# Nanobody substitutions against Gloeobacter Gll1082

The target is the Gll1082 protein from Gloeobacter.

Target sequence: MRAKKPEMAKAGASGVRGGAGEHDRYFVAVLPPGVIAQEVERIQQIFADHFASCGALRSPPHITLQPPFEWPAAEREWLEDCLLNFADKQPRFVVALSGFAAFPPRVIYIDVVANAALEALQISLAERFERVLGVVERSRSRRYVPHMTVAFRDLTQENFARAWPQFKDRPLSMEFAVHRLTLLMHGGGRWQVCKEFALQP

Starting nanobody, numbered sequentially along the chain: QVQLVESGGGLVQAGGSLRLSCAASGSTASIAREGWYRQAPGKERELVAAINIRYGVKYYADSVKGRFTISRDNAKNTVYLQMNSLKPEDTAVYYCAAHLRSSNAIYWGQGTQVTVSS

This is the structural model for those sequences.
Amino acid sequence: MRAKKPEMAKAGASGVRGGAGEHDRYFVAVLPPGVIAQEVERIQQIFADHFASCGALRSPPHITLQPPFEWPAAEREWLEDCLLNFADKQPRFVVALSGFAAFPPRVIYIDVVANAALEALQISLAERFERVLGVVERSRSRRYVPHMTVAFRDLTQENFARAWPQFKDRPLSMEFAVHRLTLLMHGGGRWQVCKEFALQP
Amino acid sequence: QVQLVESGGGLVQAGGSLRLSCAASGSTASIAREGWYRQAPGKERELVAAINIRYGVKYYADSVKGRFTISRDNAKNTVYLQMNSLKPEDTAVYYCAAHLRSSNAIYWGQGTQVTVSS
């Protein structure tokens, strides 16, 4: 027999912890233009079709600047205002993609050629998010390794071992101008473009 | 583990001013930012102003820019909203909120009524 517990004492004052409230999940990235995006999607489809790794298809092709974070739905305008004011002070730059690399045993990605502008942008964005929004990334102490993922977490170790020799020395050389930052929002099991913010002309 | 107590609401004529206060107690060192929200009858709760505690960076909704000022007394763990040039459309229950640094936890006050008569 379950014993009934006494009624919980009602808080008579303020400071009641709200429920979670509605939060949305976001990340911030640089997206390649349509021609490059289509080529990367074709490569991602090879991993889905032949190596049972579909996870990369749940977002458009991208280079992450700010990893996924939760943010209150009611404060979306603050998040967008922060990004607008940040982006319009950041210079445009060119990104080069060269071949493939891995974070063994589960991630294969298109390698990003070392790029001081991209690294500076990532650092500045993280500092801005902390100063304005209070968002602090736990992996901040780790070195930033920019990459464009083509297979990750649902790639089994066996399928990694099958795929990696086929991509390890495969040539790829593409470059594009970065004119904007992209805010992506999670919904319906996918990441979708939410809003874009122009960099300084 | 954070308690918020609002004060300073009331009835005021259009064009008038009010100053809201929100005193925080408990585990206040864990608070990253504080803000004021408002909710009018039949409307969703909206963010009005916010402040990052460590750096003092402020945010204002477009509807209140130039009329409202958020500030914080760090020694008293108290955030203020100075509301000037009040309009009838500012009538709402105003809530203080505190956001923790390392989680999604949001702590709310019970609200204070602001009524602006024309």

All structures and binding outcomes here come from computational prediction, not from measurement.

## Tyr59Phe

Tyr59Phe, in CDR2, leaves computed binding about the same. The binder's tyrosine rests against target Trp78, and phenylalanine keeps that contact while also touching Glu77 and Asp81 on the same helix. The hydroxyl therefore seems dispensable. The starting design remains the incumbent, the best design so far.

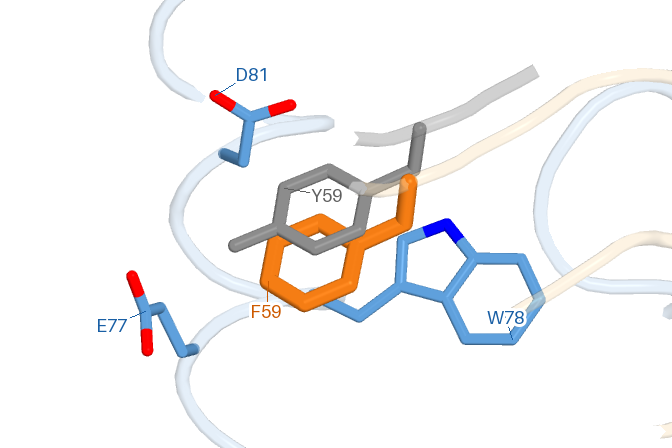
Tyr59Phe beside target Glu77, Trp78 and Asp81, with the old side chain in gray, the new one in orange and target residues in blue. Dashes in these pictures mark polar contacts in a single prediction; the discussion ignores those that don't recur across predictions.

## Ala50Val + Tyr55Asp + Tyr59Ile

Together, the CDR2 substitutions Ala50Val + Tyr55Asp + Tyr59Ile are predicted to be harmful. In the incumbent, binder Ala50 and Tyr59 lie against target Trp78, and Tyr55 against target Glu130 and Arg131. The variant cannot be placed reliably on the target. Losing two aromatic rings or adding an acid near Glu130 could be responsible, but the effects cannot be separated. All three are dropped.

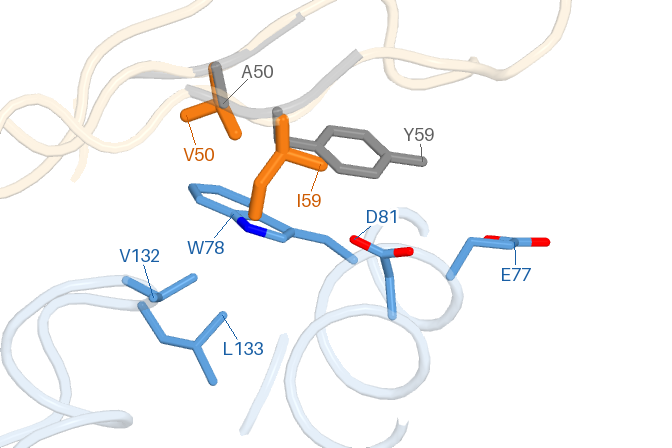
Tyr59Ile and Ala50Val laid onto the earlier design's pose, with target Glu77, Trp78, Asp81, Val132 and Leu133.

## Arg101Val

Computed binding goes up with Arg101Val, in CDR3. Neither side chain makes a lasting contact with the target, so the contacts offer no direct explanation. Elsewhere, binder Tyr59 now reaches target Asp81. This variant becomes the incumbent.

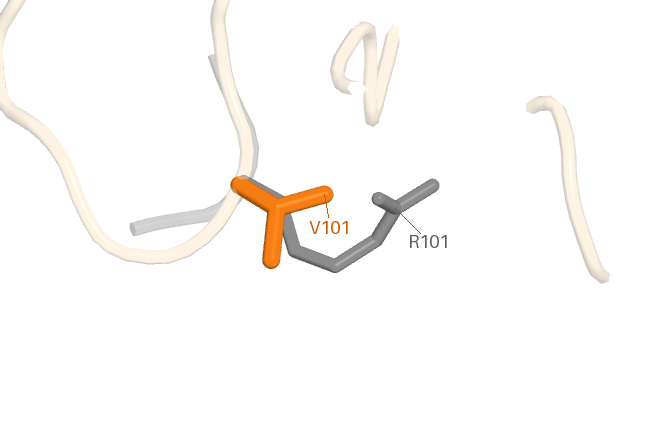
Arg101Val, with the old binder laid onto the new pose and no target residue near enough to draw.

## Tyr55Asp

On its own, Tyr55Asp sends computed binding sharply down. The incumbent's tyrosine hydrogen-bonds to target Glu130 and packs against both Glu130 and Arg131, whereas the variant has no dependable pose. Aspartate removes the ring and would put a negative charge beside Glu130, which plausibly accounts for the loss. Tyr55 stays.

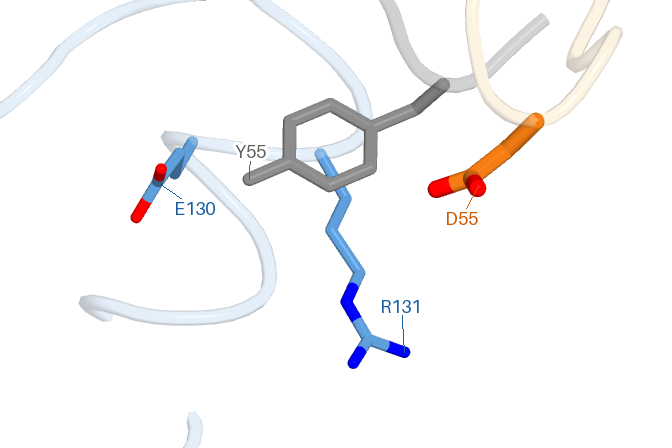
Tyr55Asp with target Glu130 and Arg131.

## Asn52Lys + Tyr59Trp + Asn104Arg

Asn52Lys + Tyr59Trp in CDR2, combined with Asn104Arg in CDR3, lowers computed binding. Binder Asn52 only grazes the target from Glu130 to Gly134, while Lys52 packs against target Trp78 and Val132. Trp59 gains a hydrogen bond to target Asp81. Arg104 turns a hydrogen bond with target Glu70 into a salt bridge but gives up contact with His23.

Elsewhere, binder Tyr55 loses its hold on target Glu130. Binder Asp62 gains a backbone hydrogen bond to target Glu77 but sits near the like charge of Asp81. No single substitution can be blamed, and the incumbent stands.

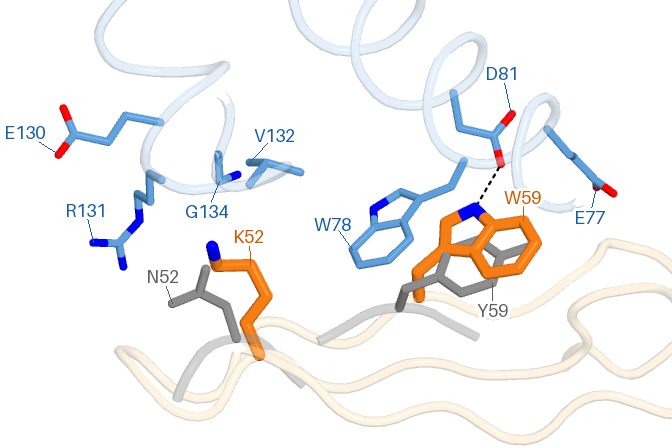
Asn52Lys and Tyr59Trp with target Glu77, Trp78, Asp81, Glu130, Arg131, Val132 and Gly134.

## Tyr59Asn

Tyr59Asn is predicted to be very harmful and is not kept. The binder's tyrosine covers target Glu77, Trp78 and Asp81, and with asparagine the model finds no convincing placement. A small amide probably cannot replace the broad surface that a ring offers this helix.

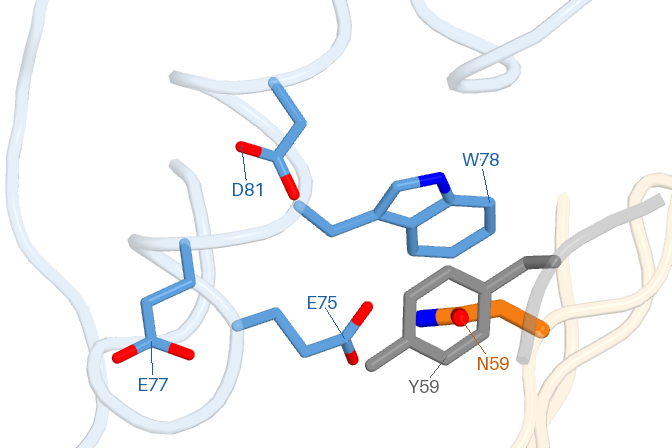
Tyr59Asn with target Glu75, Glu77, Trp78 and Asp81.

## Tyr59Trp

With Tyr59Trp alone, computed binding goes up. Like tyrosine, the indole packs against target Glu77 and Trp78, and its NH can donate the new hydrogen bond to Asp81. The pose shifts, with binder Asn52 bonding to the backbone of target Glu130 and binder Asn104 packing against target Glu70.

The gain suggests that the earlier combination containing Trp59 suffered from Lys52, Arg104 or an interplay among the three. Trp59 joins the incumbent.

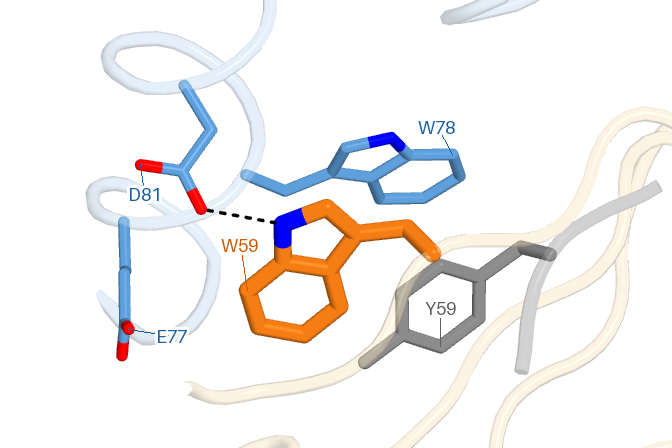
Tyr59Trp with target Glu77, Trp78 and Asp81.

## Asn104Lys

Asn104Lys, in CDR3, makes no real difference to computed binding. Both side chains lie against the target strand residues His23 and Glu70, and lysine replaces the hydrogen bond to Glu70 with a salt bridge. As the pose moves, binder Leu47 loses target Trp78 and binder Asn52 loses its bond to the target backbone, which may offset any benefit. Asn104 is retained.

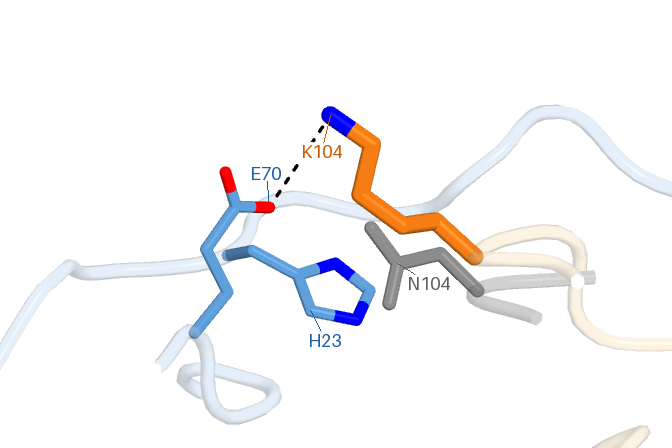
Asn104Lys with target His23 and Glu70.

## Tyr55Phe

Tyr55Phe is predicted to be harmless, though no improvement. In a shifted pose, phenylalanine still packs against target Arg131 but loses both the hydrogen bond and the packing with Glu130. Set beside the aspartate result, this suggests that an uncharged ring matters more than the hydroxyl. The incumbent keeps Tyr55.

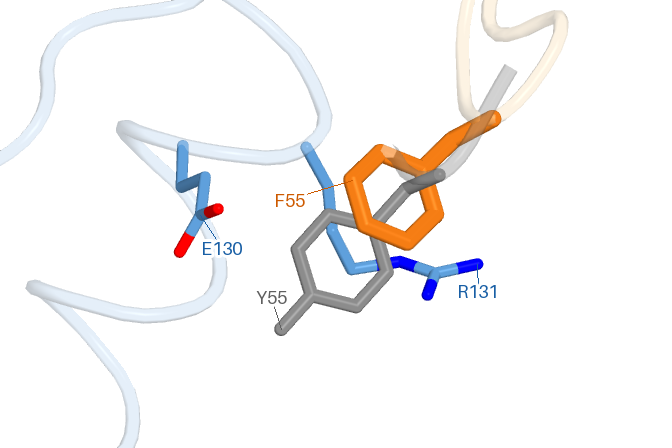
Tyr55Phe with target Glu130 and Arg131.

## Ala50Met

Computed binding holds roughly level with Ala50Met, in CDR2. Methionine touches target Trp78, as alanine does, and finds no additional partner. The pose adjusts, and binder Asn52 loses its bond to the backbone of target Glu130. The extra bulk appears to be tolerated without reward, so Ala50 stays.

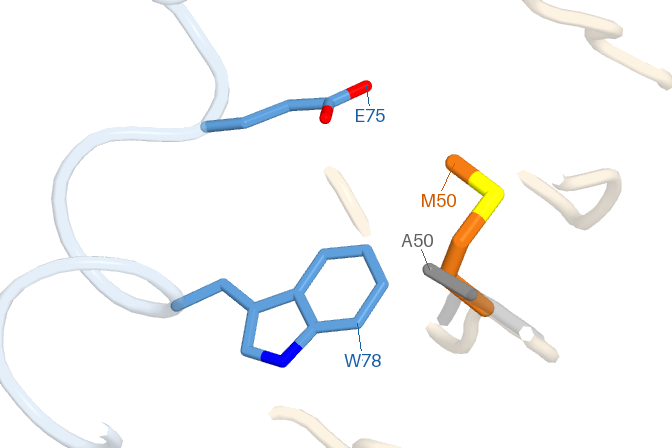
Ala50Met with target Glu75 and Trp78.

## Asn52Val + Val57Thr + Ser102Val

Asn52Val + Val57Thr in CDR2, together with Ser102Val in CDR3, is predicted to be helpful. Binder position 52 trades its hydrogen bond to the backbone of target Glu130 for packing against Trp78, Leu133 and Gly134, a largely nonpolar patch that should suit valine. Thr57 keeps valine's contact with target Val132 and, having a hydroxyl, bonds to the backbone of Arg131 instead of just packing against that residue.

Binder position 102 has no steady partner before or after. The CDR2 changes are easier to rationalize, but none of the three is tested alone. All pass into the incumbent.

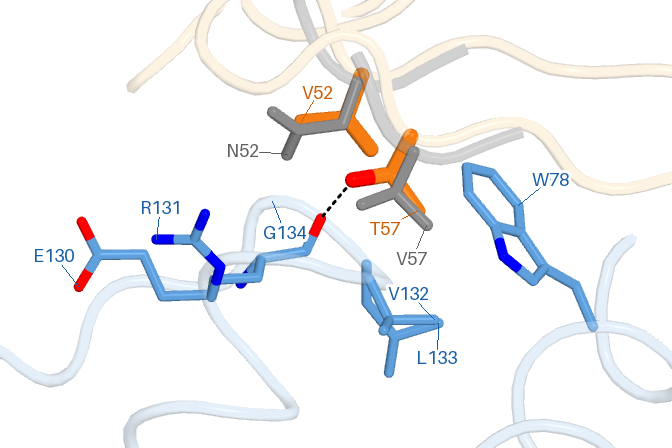
Asn52Val and Val57Thr with target Trp78, Glu130, Arg131, Val132, Leu133 and Gly134.

## Tyr55Glu

Tyr55Glu brings computed binding down. Glutamate still packs against target Arg131, but where tyrosine donates a hydrogen bond to Glu130, it places a like charge. Since phenylalanine does without that bond at no clear cost, repulsion or the missing ring is the likelier cause, as with aspartate. Binder Arg45 picks up target Met8, but the variant is dropped.

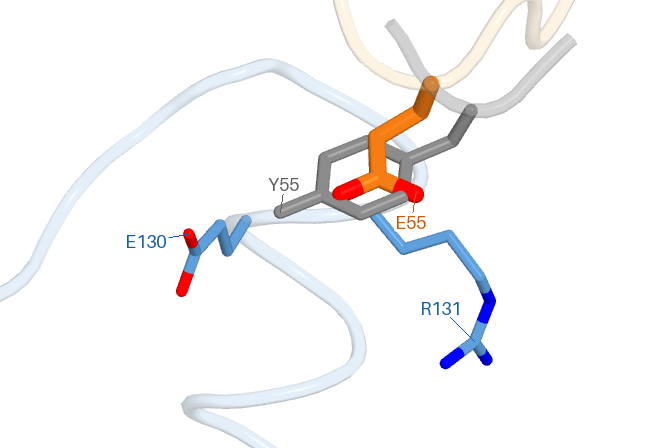
Tyr55Glu with target Glu130 and Arg131.

## His99Leu

The CDR3 substitution His99Leu is predicted to be harmful. Histidine hydrogen-bonds to Glu75 in a target loop, while leucine cannot and makes no persistent contact. Binder Asn104 also comes away from target His23, although binder Tyr107 gains target Val16. Depriving the Glu75 carboxylate of a polar partner is the probable cost, and His99 stays.

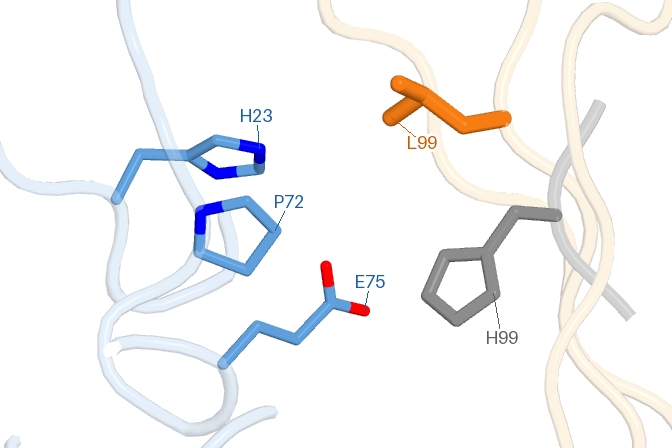
His99Leu with target His23, Pro72 and Glu75.

## Ala32Asn

In CDR1, Ala32Asn raises computed binding. Alanine has no regular contact with the target, whereas the longer, polar asparagine hydrogen-bonds to the backbone of Gly134, just past the end of a helix. That added bond is a likely source of the gain, though binder Arg45 also picks up target Ala20. The variant is the new incumbent.

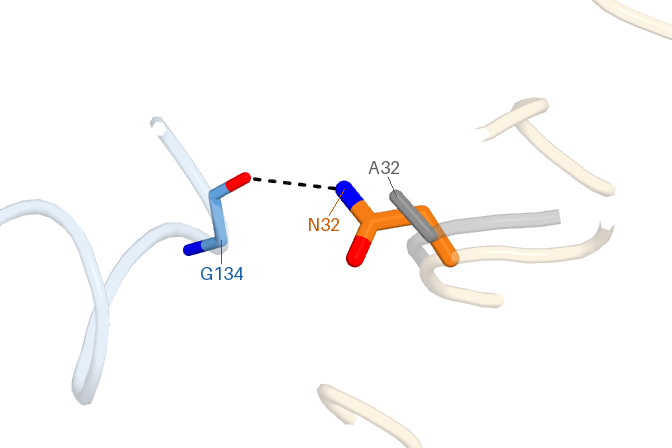
Ala32Asn with target Gly134.

## Ala105Lys

Ala105Lys, in CDR3, leaves computed binding essentially unchanged. Neither side chain engages the target consistently, so the added charge has no evident partner. The pose shifts, giving binder Asn104 a backbone hydrogen bond to target His23 and parting binder Arg45 from target Ala20. The incumbent is kept.

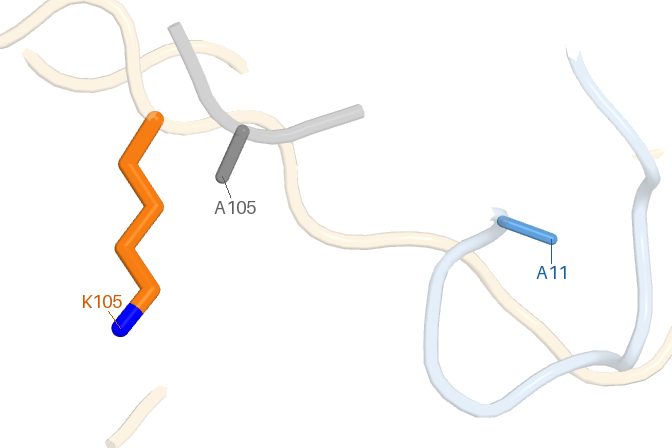
Ala105Lys with target Ala11.

## Final design

The best design overall carries Ala32Asn + Asn52Val + Val57Thr + Tyr59Trp + Arg101Val + Ser102Val. Its computed binding is far above that of the starting nanobody, and its interface is predicted with confidence.

Final sequence: QVQLVESGGGLVQAGGSLRLSCAASGSTASINREGWYRQAPGKERELVAAIVIRYGTKWYADSVKGRFTISRDNAKNTVYLQMNSLKPEDTAVYYCAAHLVVSNAIYWGQGTQVTVSS

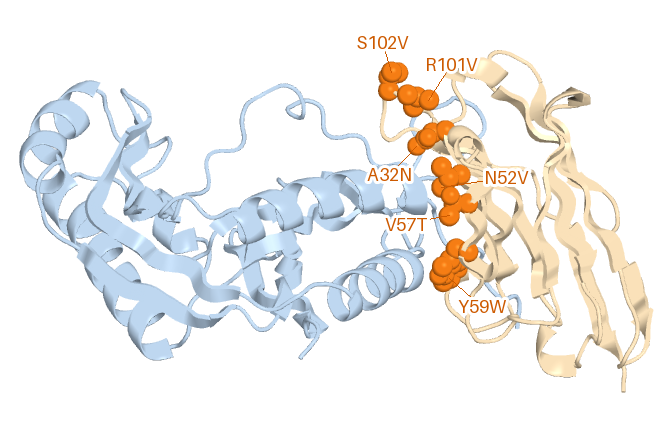
The whole final complex, with the target in pale blue, the binder in pale orange and side chains that differ from the start as orange spheres.

## What the predictions favor

The modelled interface centers on target Trp78, which is surrounded by binder Arg33, Leu47, Ala50, Val52 and Trp59. The predictions favor an aromatic ring at binder position 59, with tryptophan the best of those tried, probably because it also bonds to target Asp81. At binder position 50, alanine is enough.

Target Glu75 calls for polar partners: a salt bridge from binder Arg33 and hydrogen bonds from Tyr37 and His99. Of these, only His99 is tested by substitution. Target Glu70 accepts asparagine or lysine at binder position 104 about equally.

Along target Glu130 to Gly134, the predictions favor tyrosine or phenylalanine at binder position 55, next to the untested Arg54 that pairs with Glu130. The target backbone here offers hydrogen bonds to binder Asn32 and Thr57, although Thr57 and Val52 are supported only as a group with Val102. Valine at binder position 101 is favored for reasons the contacts leave unclear.

The substitutions to avoid are an acid at binder position 55, a small polar residue such as asparagine at 59, and a nonpolar one such as leucine at 99.